Engineer: The site on this target, a LuxR C-terminal-related transcriptional regulator from Mycobacteriales, features an isoleucine in a loop near the end of the chain, beside a largely hydrophobic helical surface. The binder is a 64-residue minibinder that presents two helices.

The target is: MRRGLTGIRRLDRPALADRERQVLLAWLLGTTKESAARELFVSPYTVKTHIDRIRRKYDSLGRPAKSKVALLLRVIEDGLIEIDQIRDHI

The starting design is: SIIRFFFLLVRAFREERNSRKKTRRIREEVRRLLRLIARAAERLPGNPEAQRIYREVLREARAE

This is the structural model for those sequences.
Amino acid sequence: MRRGLTGIRRLDRPALADRERQVLLAWLLGTTKESAARELFVSPYTVKTHIDRIRRKYDSLGRPAKSKVALLLRVIEDGLIEIDQIRDHI
Amino acid sequence: SIIRFFFLLVRAFREERNSRKKTRRIREEVRRLLRLIARAAERLPGNPEAQRIYREVLREARAE
């Protein structure tokens, strides 16, 4: 019997609160901070503040994410988006 | 949806490849994007546009 979990390499991951994760994913999968703000019922400023905080957390771990593409890759790398699970997000 | 995610990745790949700076970080990000695009394409075998775009992406990657 094979178990893939024992072969997974771990990276230093930032500690993201549930709210930070929600904001990050809404922005990464949407088009704009404004659309993420509408989805989550917050201001675009609140979205920006959360994204900035998340970027600082990655930067402090030596994994800077200065662009949206870089953040997207960090999130996939850390398992916050799994391609096999995307079907649940029509 | 997986098809929206596929096209998001293709756009990201093309934007990164069009960067004037070819740093090691950018080359690594392009490589990782290619792997993700391939995995997404595997879930779209019955979508001829996605398969055509994936073949284009592979040609673009080899042209470098």

Analyst: That isoleucine is the target's I83. Every structure and outcome here is computed, and none is measured.

Engineer: Each variant edits the binder, starting from the running best. What about E16N with E29R? E16, in helix 1, rests on target V69, and E29, in helix 2, on target L73.

Analyst: The modelled interaction gets much weaker, with no reliable pose. Arginine may be repelled by nearby target R74, but the edits can't be separated.

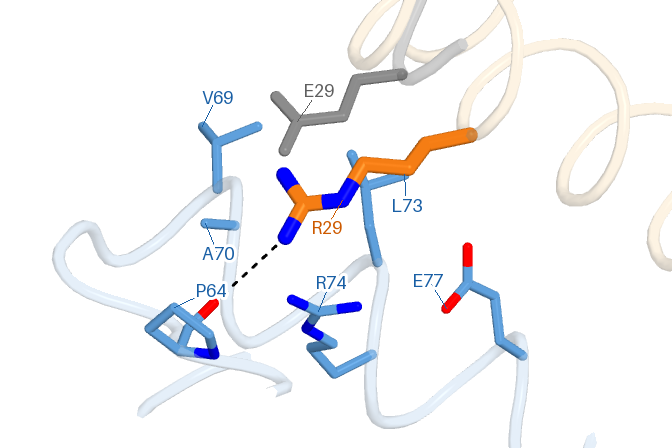
E29R near target L73 and R74, with the old side chain gray, the new one orange and target residues blue. In every panel, a dashed line is a polar contact in that particular model; some don't hold up in repeat predictions, and the text doesn't count them.

Engineer: And R4F with L36Y? R4, in helix 1, grazes target L29, while L36, in helix 2, sits against target I76.

Analyst: This gives a much weaker modelled interaction and no dependable placement. Tyrosine could be too bulky against I76, though either edit may be responsible.

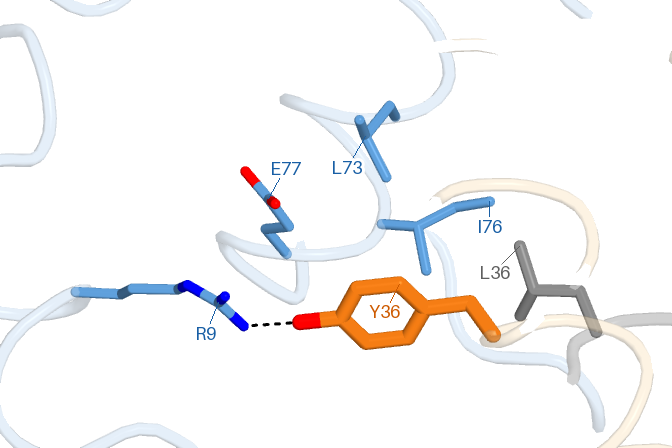
L36Y with target L73, I76 and E77.

Engineer: What about I2V with R32W? I2, in helix 1, touches target I83. R32, in helix 2, lies on target L73 near R74 and forms a salt bridge with E77.

Analyst: The modelled interaction weakens sharply, and the pose becomes uncertain. Valine has less reach and tryptophan cannot form that bridge, so both are suspects.

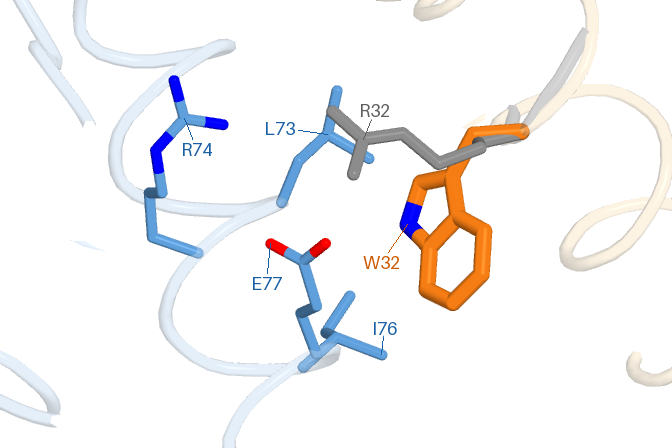
R32W overlaid on the earlier pose, with target L73, R74 and E77.

Engineer: Suppose E16Q is the only edit, at the contact with target V69?

Analyst: Again the modelled interaction is much weaker, without a credible pose. Glutamine keeps roughly the same shape while dropping the charge, and the contacts don't explain the loss.

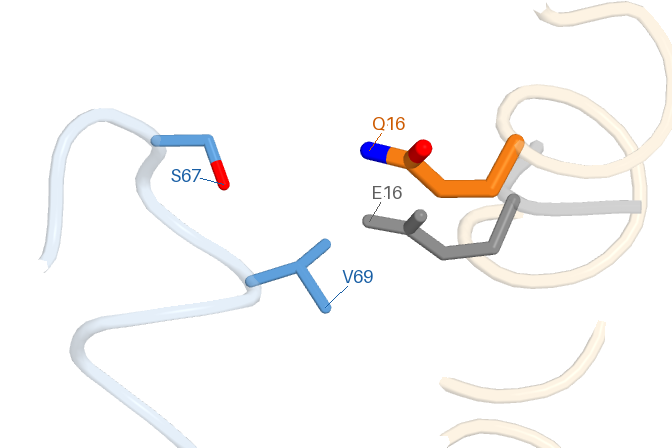
E16Q overlaid on the earlier pose, with target S67 and V69.

Engineer: How does R4Y fare, where arginine brushes target L29?

Analyst: It makes the modelled interaction much weaker and leaves the docking unresolved. A flexible, charged side chain may suit this edge better than a ring.

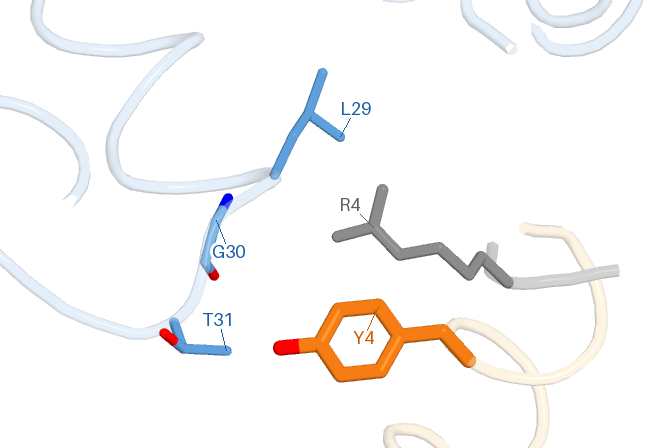
R4Y overlaid on the earlier pose, with target L29, G30 and T31.

Engineer: F5, in helix 1, nestles among target L29, I83 and I86. What does F5R do?

Analyst: The modelled interaction becomes far weaker, and no trustworthy pose emerges. Putting a charge among those hydrophobic side chains is probably costly.

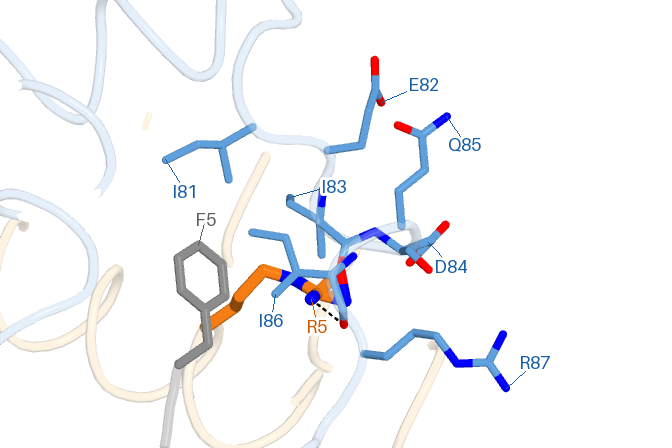
F5R with target I81, I83 and I86.

Engineer: What about F5S in that same pocket, with A40G in helix 2, where alanine just reaches target I83?

Analyst: The result is a much weaker modelled interaction with no settled pose. Serine would leave the pocket underfilled, and glycine may loosen the helix. Either could matter.

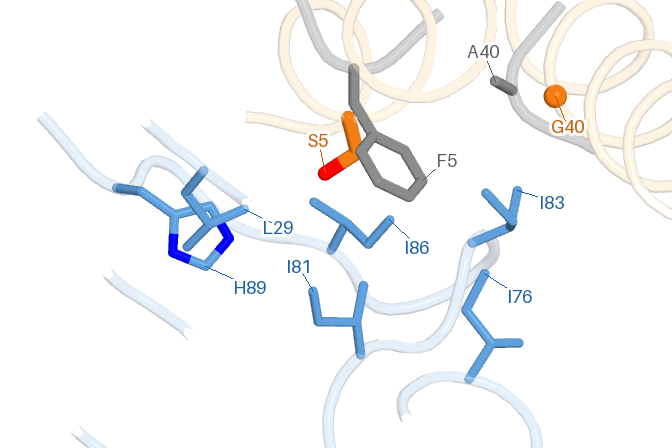
F5S and A40G with target L29, I81, I83 and I86.

Engineer: And I2L with L8A? I2 contacts target I83, and L8, also in helix 1, lightly touches target L28 and L72.

Analyst: The modelled interaction gets stronger, and this becomes the running best. L2 now meets target I86, and A8 meets target L29. Binder F5 gains target I81, binder L9 reaches target L72, and binder R11 hydrogen-bonds to the backbone of target G30. The small alanine may let helix 1 settle closer, but the credit belongs to the pair.

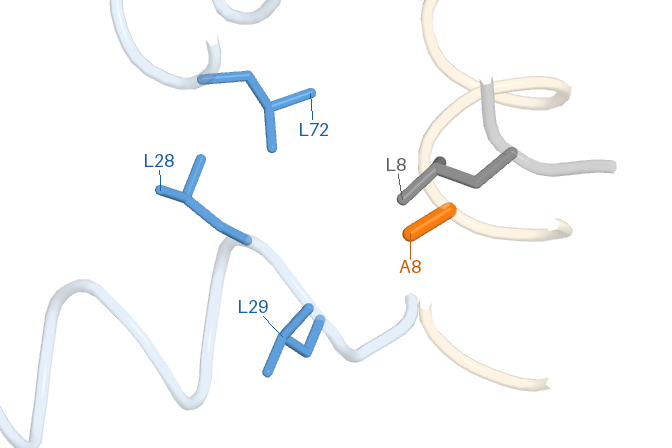
L8A with target L28, L29 and L72.

Engineer: In that design L33, in helix 2, leans on target V69. What happens with L33H?

Analyst: The modelled interaction gets much weaker, and the binder has no convincing placement. A polar ring probably fits this hydrophobic surface poorly.

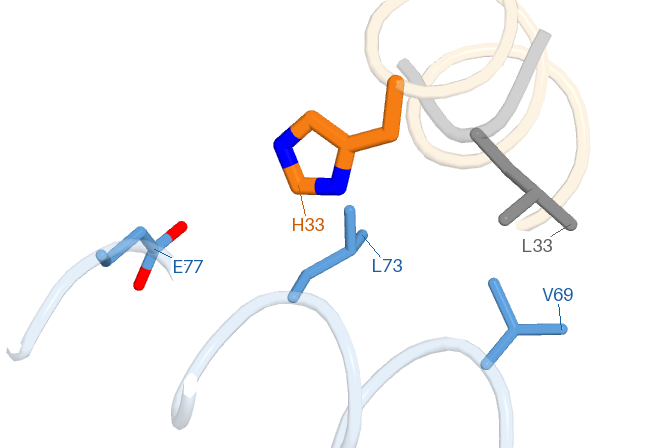
L33H overlaid on the earlier pose, with target V69 and L73.

Engineer: What about E29K with R32L? E29 touches target A70 and L73, and R32 lies on L73 close to the target's positive R74.

Analyst: A much weaker modelled interaction follows, with the pose in doubt. Leucine removes one positive charge near R74, but lysine may introduce another. Neither edit is isolated.

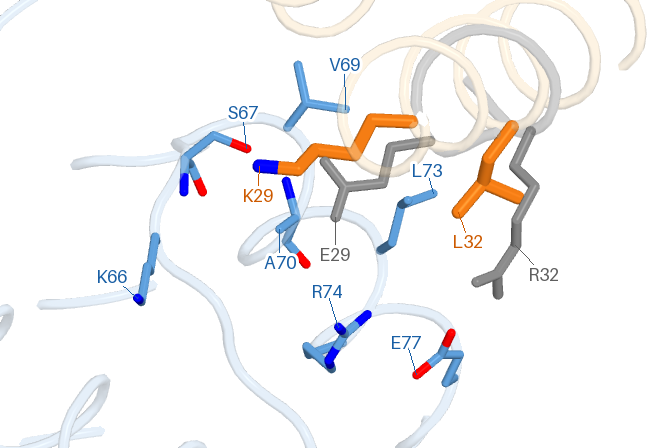
E29K and R32L overlaid on the earlier pose, with target A70, L73 and R74.

Engineer: F5 now contacts target I76, I81, I83 and I86. How does F5L compare?

Analyst: The modelled interaction gets much stronger, making this the running best. L5 fits against target L29, I81 and I83. Binder I3 reaches target D88, while binder R4 settles on target L29 and forms a salt bridge with target E39, although helix 2 gives up some contact around target V69 and A70. Leucine keeps the hydrophobic character that arginine and serine lack, and probably fits the pocket better than the rigid ring.

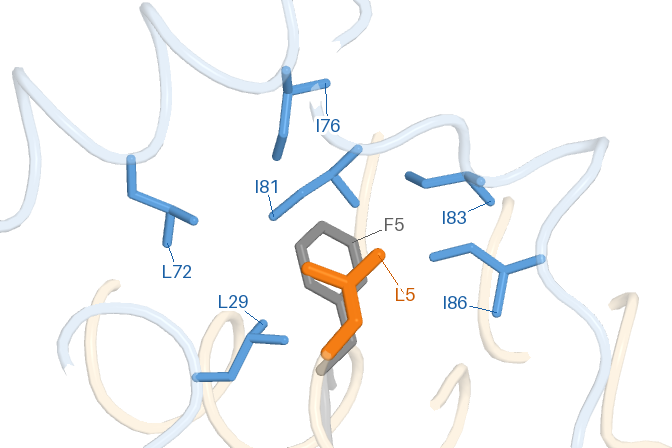
F5L with target L29, I81 and I83.

Engineer: And L2F with R43I? L2 skims target I83, I86 and R87. R43, in helix 2, lies on target D84 and hydrogen-bonds to the backbone of target I83 and I86.

Analyst: The modelled interaction is weaker. F2 touches target I83, I43 makes no lasting contact, and the pose shifts, breaking binder R4's salt bridge. Isoleucine's side chain cannot donate hydrogen bonds, a plausible cause, though F2 may contribute.

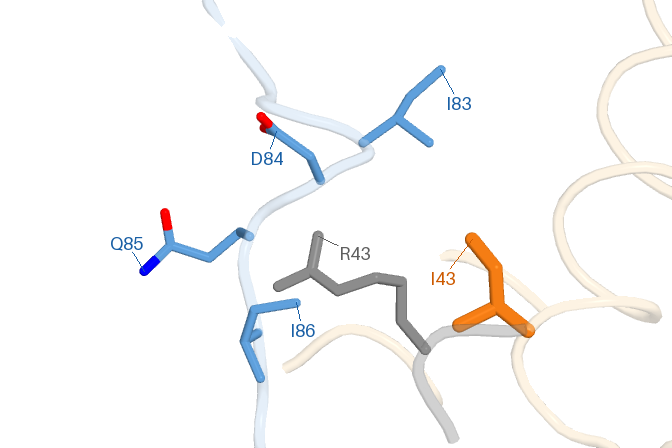
R43I with target I83, D84 and I86.

Engineer: What about I26D with E29Q, both in helix 2? I26 has no stable target contact, and E29 rests on target L73.

Analyst: Together they weaken the modelled interaction. Q29 keeps L73, and D26 stays off the target. Binder R43 trades its backbone hydrogen bonds for a salt bridge with target D84. That trade may be unfavorable, but why it happens so far from the edits is unclear.

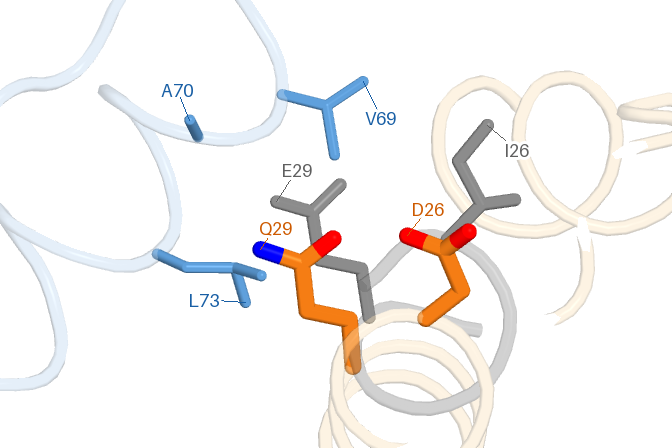
E29Q and I26D with target V69, A70 and L73.

Engineer: L33 now sits against target L73. What does L33M do?

Analyst: The modelled interaction gets much weaker. Methionine spreads across target V69, L72 and L73, yet binder L5 loses target L29, binder L36 loses target I83, and binder R39 loses its salt bridge with target D84. The longer side chain may tilt the binder, gaining local contact at the expense of packing elsewhere.

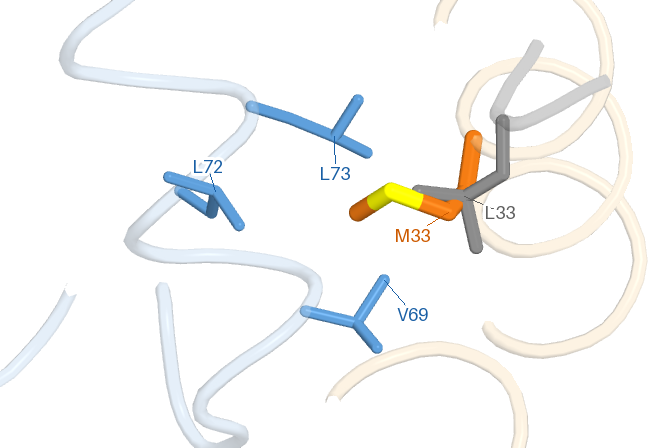
L33M with target V69, L72 and L73.

Engineer: And L33F with L36Q? Those leucines cover target L73, and target I76 and I83, respectively.

Analyst: The modelled interaction is far weaker, with no reliable docking. Phenylalanine may crowd the interface, while glutamine puts a polar group on a hydrophobic patch. Their shares are unknown.

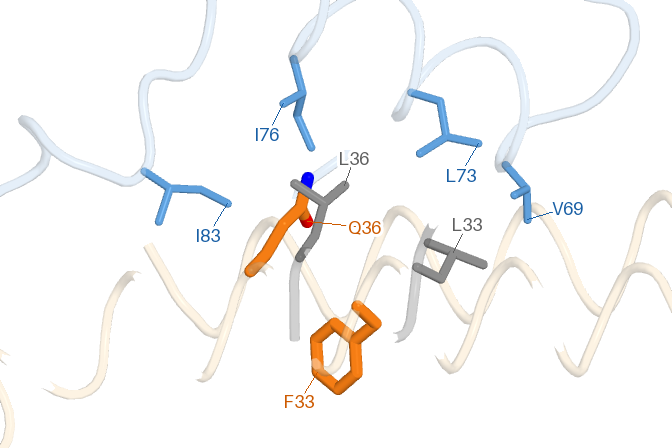
L33F and L36Q overlaid on the earlier pose, with target L73, I76 and I83.

Engineer: What about R4Y with R43Y? R4 touches target L29 and pairs with E39, and R43 holds the backbone of the target's loop.

Analyst: They leave the modelled interaction much weaker. Y4 only brushes target L29, and Y43 lies on target I83 and D84 without the hydrogen bonds. Binder R11 and R39 lose polar contacts too. Packing by rings apparently cannot replace what the arginines supply.

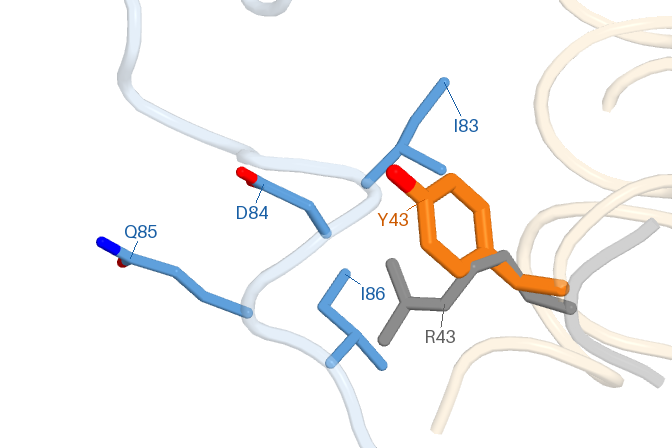
R43Y with target I83, D84 and I86.

Engineer: S19 is in a binder loop, with no persistent target contact. How does S19L fare?

Analyst: The modelled interaction weakens greatly. Leucine also stays off the target, but binder I3 loses target D88, and binder R11 loses a hydrogen bond to target L29's backbone. An altered turn between the helices is possible, though the contacts don't establish a cause.

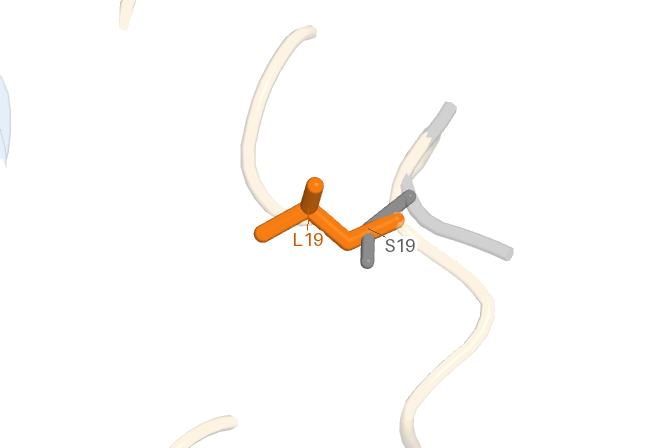
S19L, with no target residue close enough to be drawn.

Engineer: What about E16V with E28R? E16 rests on target V69, and E28, in helix 2, has no regular target contact.

Analyst: The modelled interaction gets stronger, so both edits join the running best. V16 keeps the V69 contact, and R28 stays clear of the target. Valine plausibly suits that hydrophobic neighbor better than glutamate, glutamine or asparagine, but an indirect effect of R28 can't be excluded.

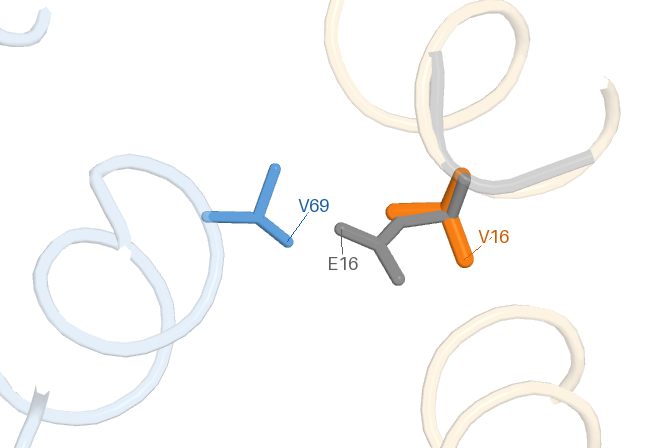
E16V with target V69.

Engineer: L9, in helix 1, lightly touches target L72, I76 and I83. What happens with L9V?

Analyst: The modelled interaction becomes much weaker. V9 grazes only L72, and binder A40 loses target I83. Leucine's extra reach probably fills space that supports the surrounding packing.

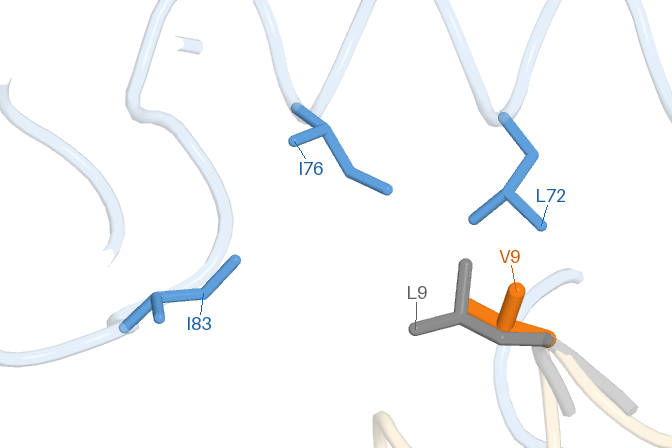
L9V with target L72, I76 and I83.

Engineer: Which design is best overall?

Analyst: The one carrying I2L, F5L, L8A, E16V and E28R. Its modelled interaction is much stronger than the starting design's, and its interface is predicted with confidence.

Its sequence is: SLIRLFFALVRAFREVRNSRKKTRRIRREVRRLLRLIARAAERLPGNPEAQRIYREVLREARAE

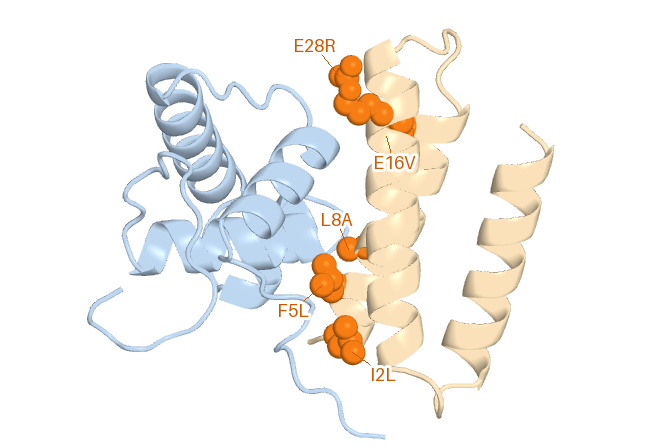
The final complex, with the target pale blue, the binder pale orange and side chains that differ from the start as orange spheres.

Engineer: So what does this target want from a binder?

Analyst: The predictions favor an aliphatic center. Binder L5 fits among target L29, I81 and I83, binder L33 and L36 cover target L73, I76 and I83, and binder L9 appears to support them. Leucine at 2, alanine at 8 and valine at 16 are also favored, though each arrives with another edit.

Around that center, the predictions favor arginines: binder R4 pairing with target E39, R39 with target D84, and R11 and R43 hydrogen-bonding to the target's backbone. They argue against polar side chains at binder positions 5 and 33, methionine at 33, a shorter side chain at 9, rings in place of R4 or R43, and leucine in the loop at 19.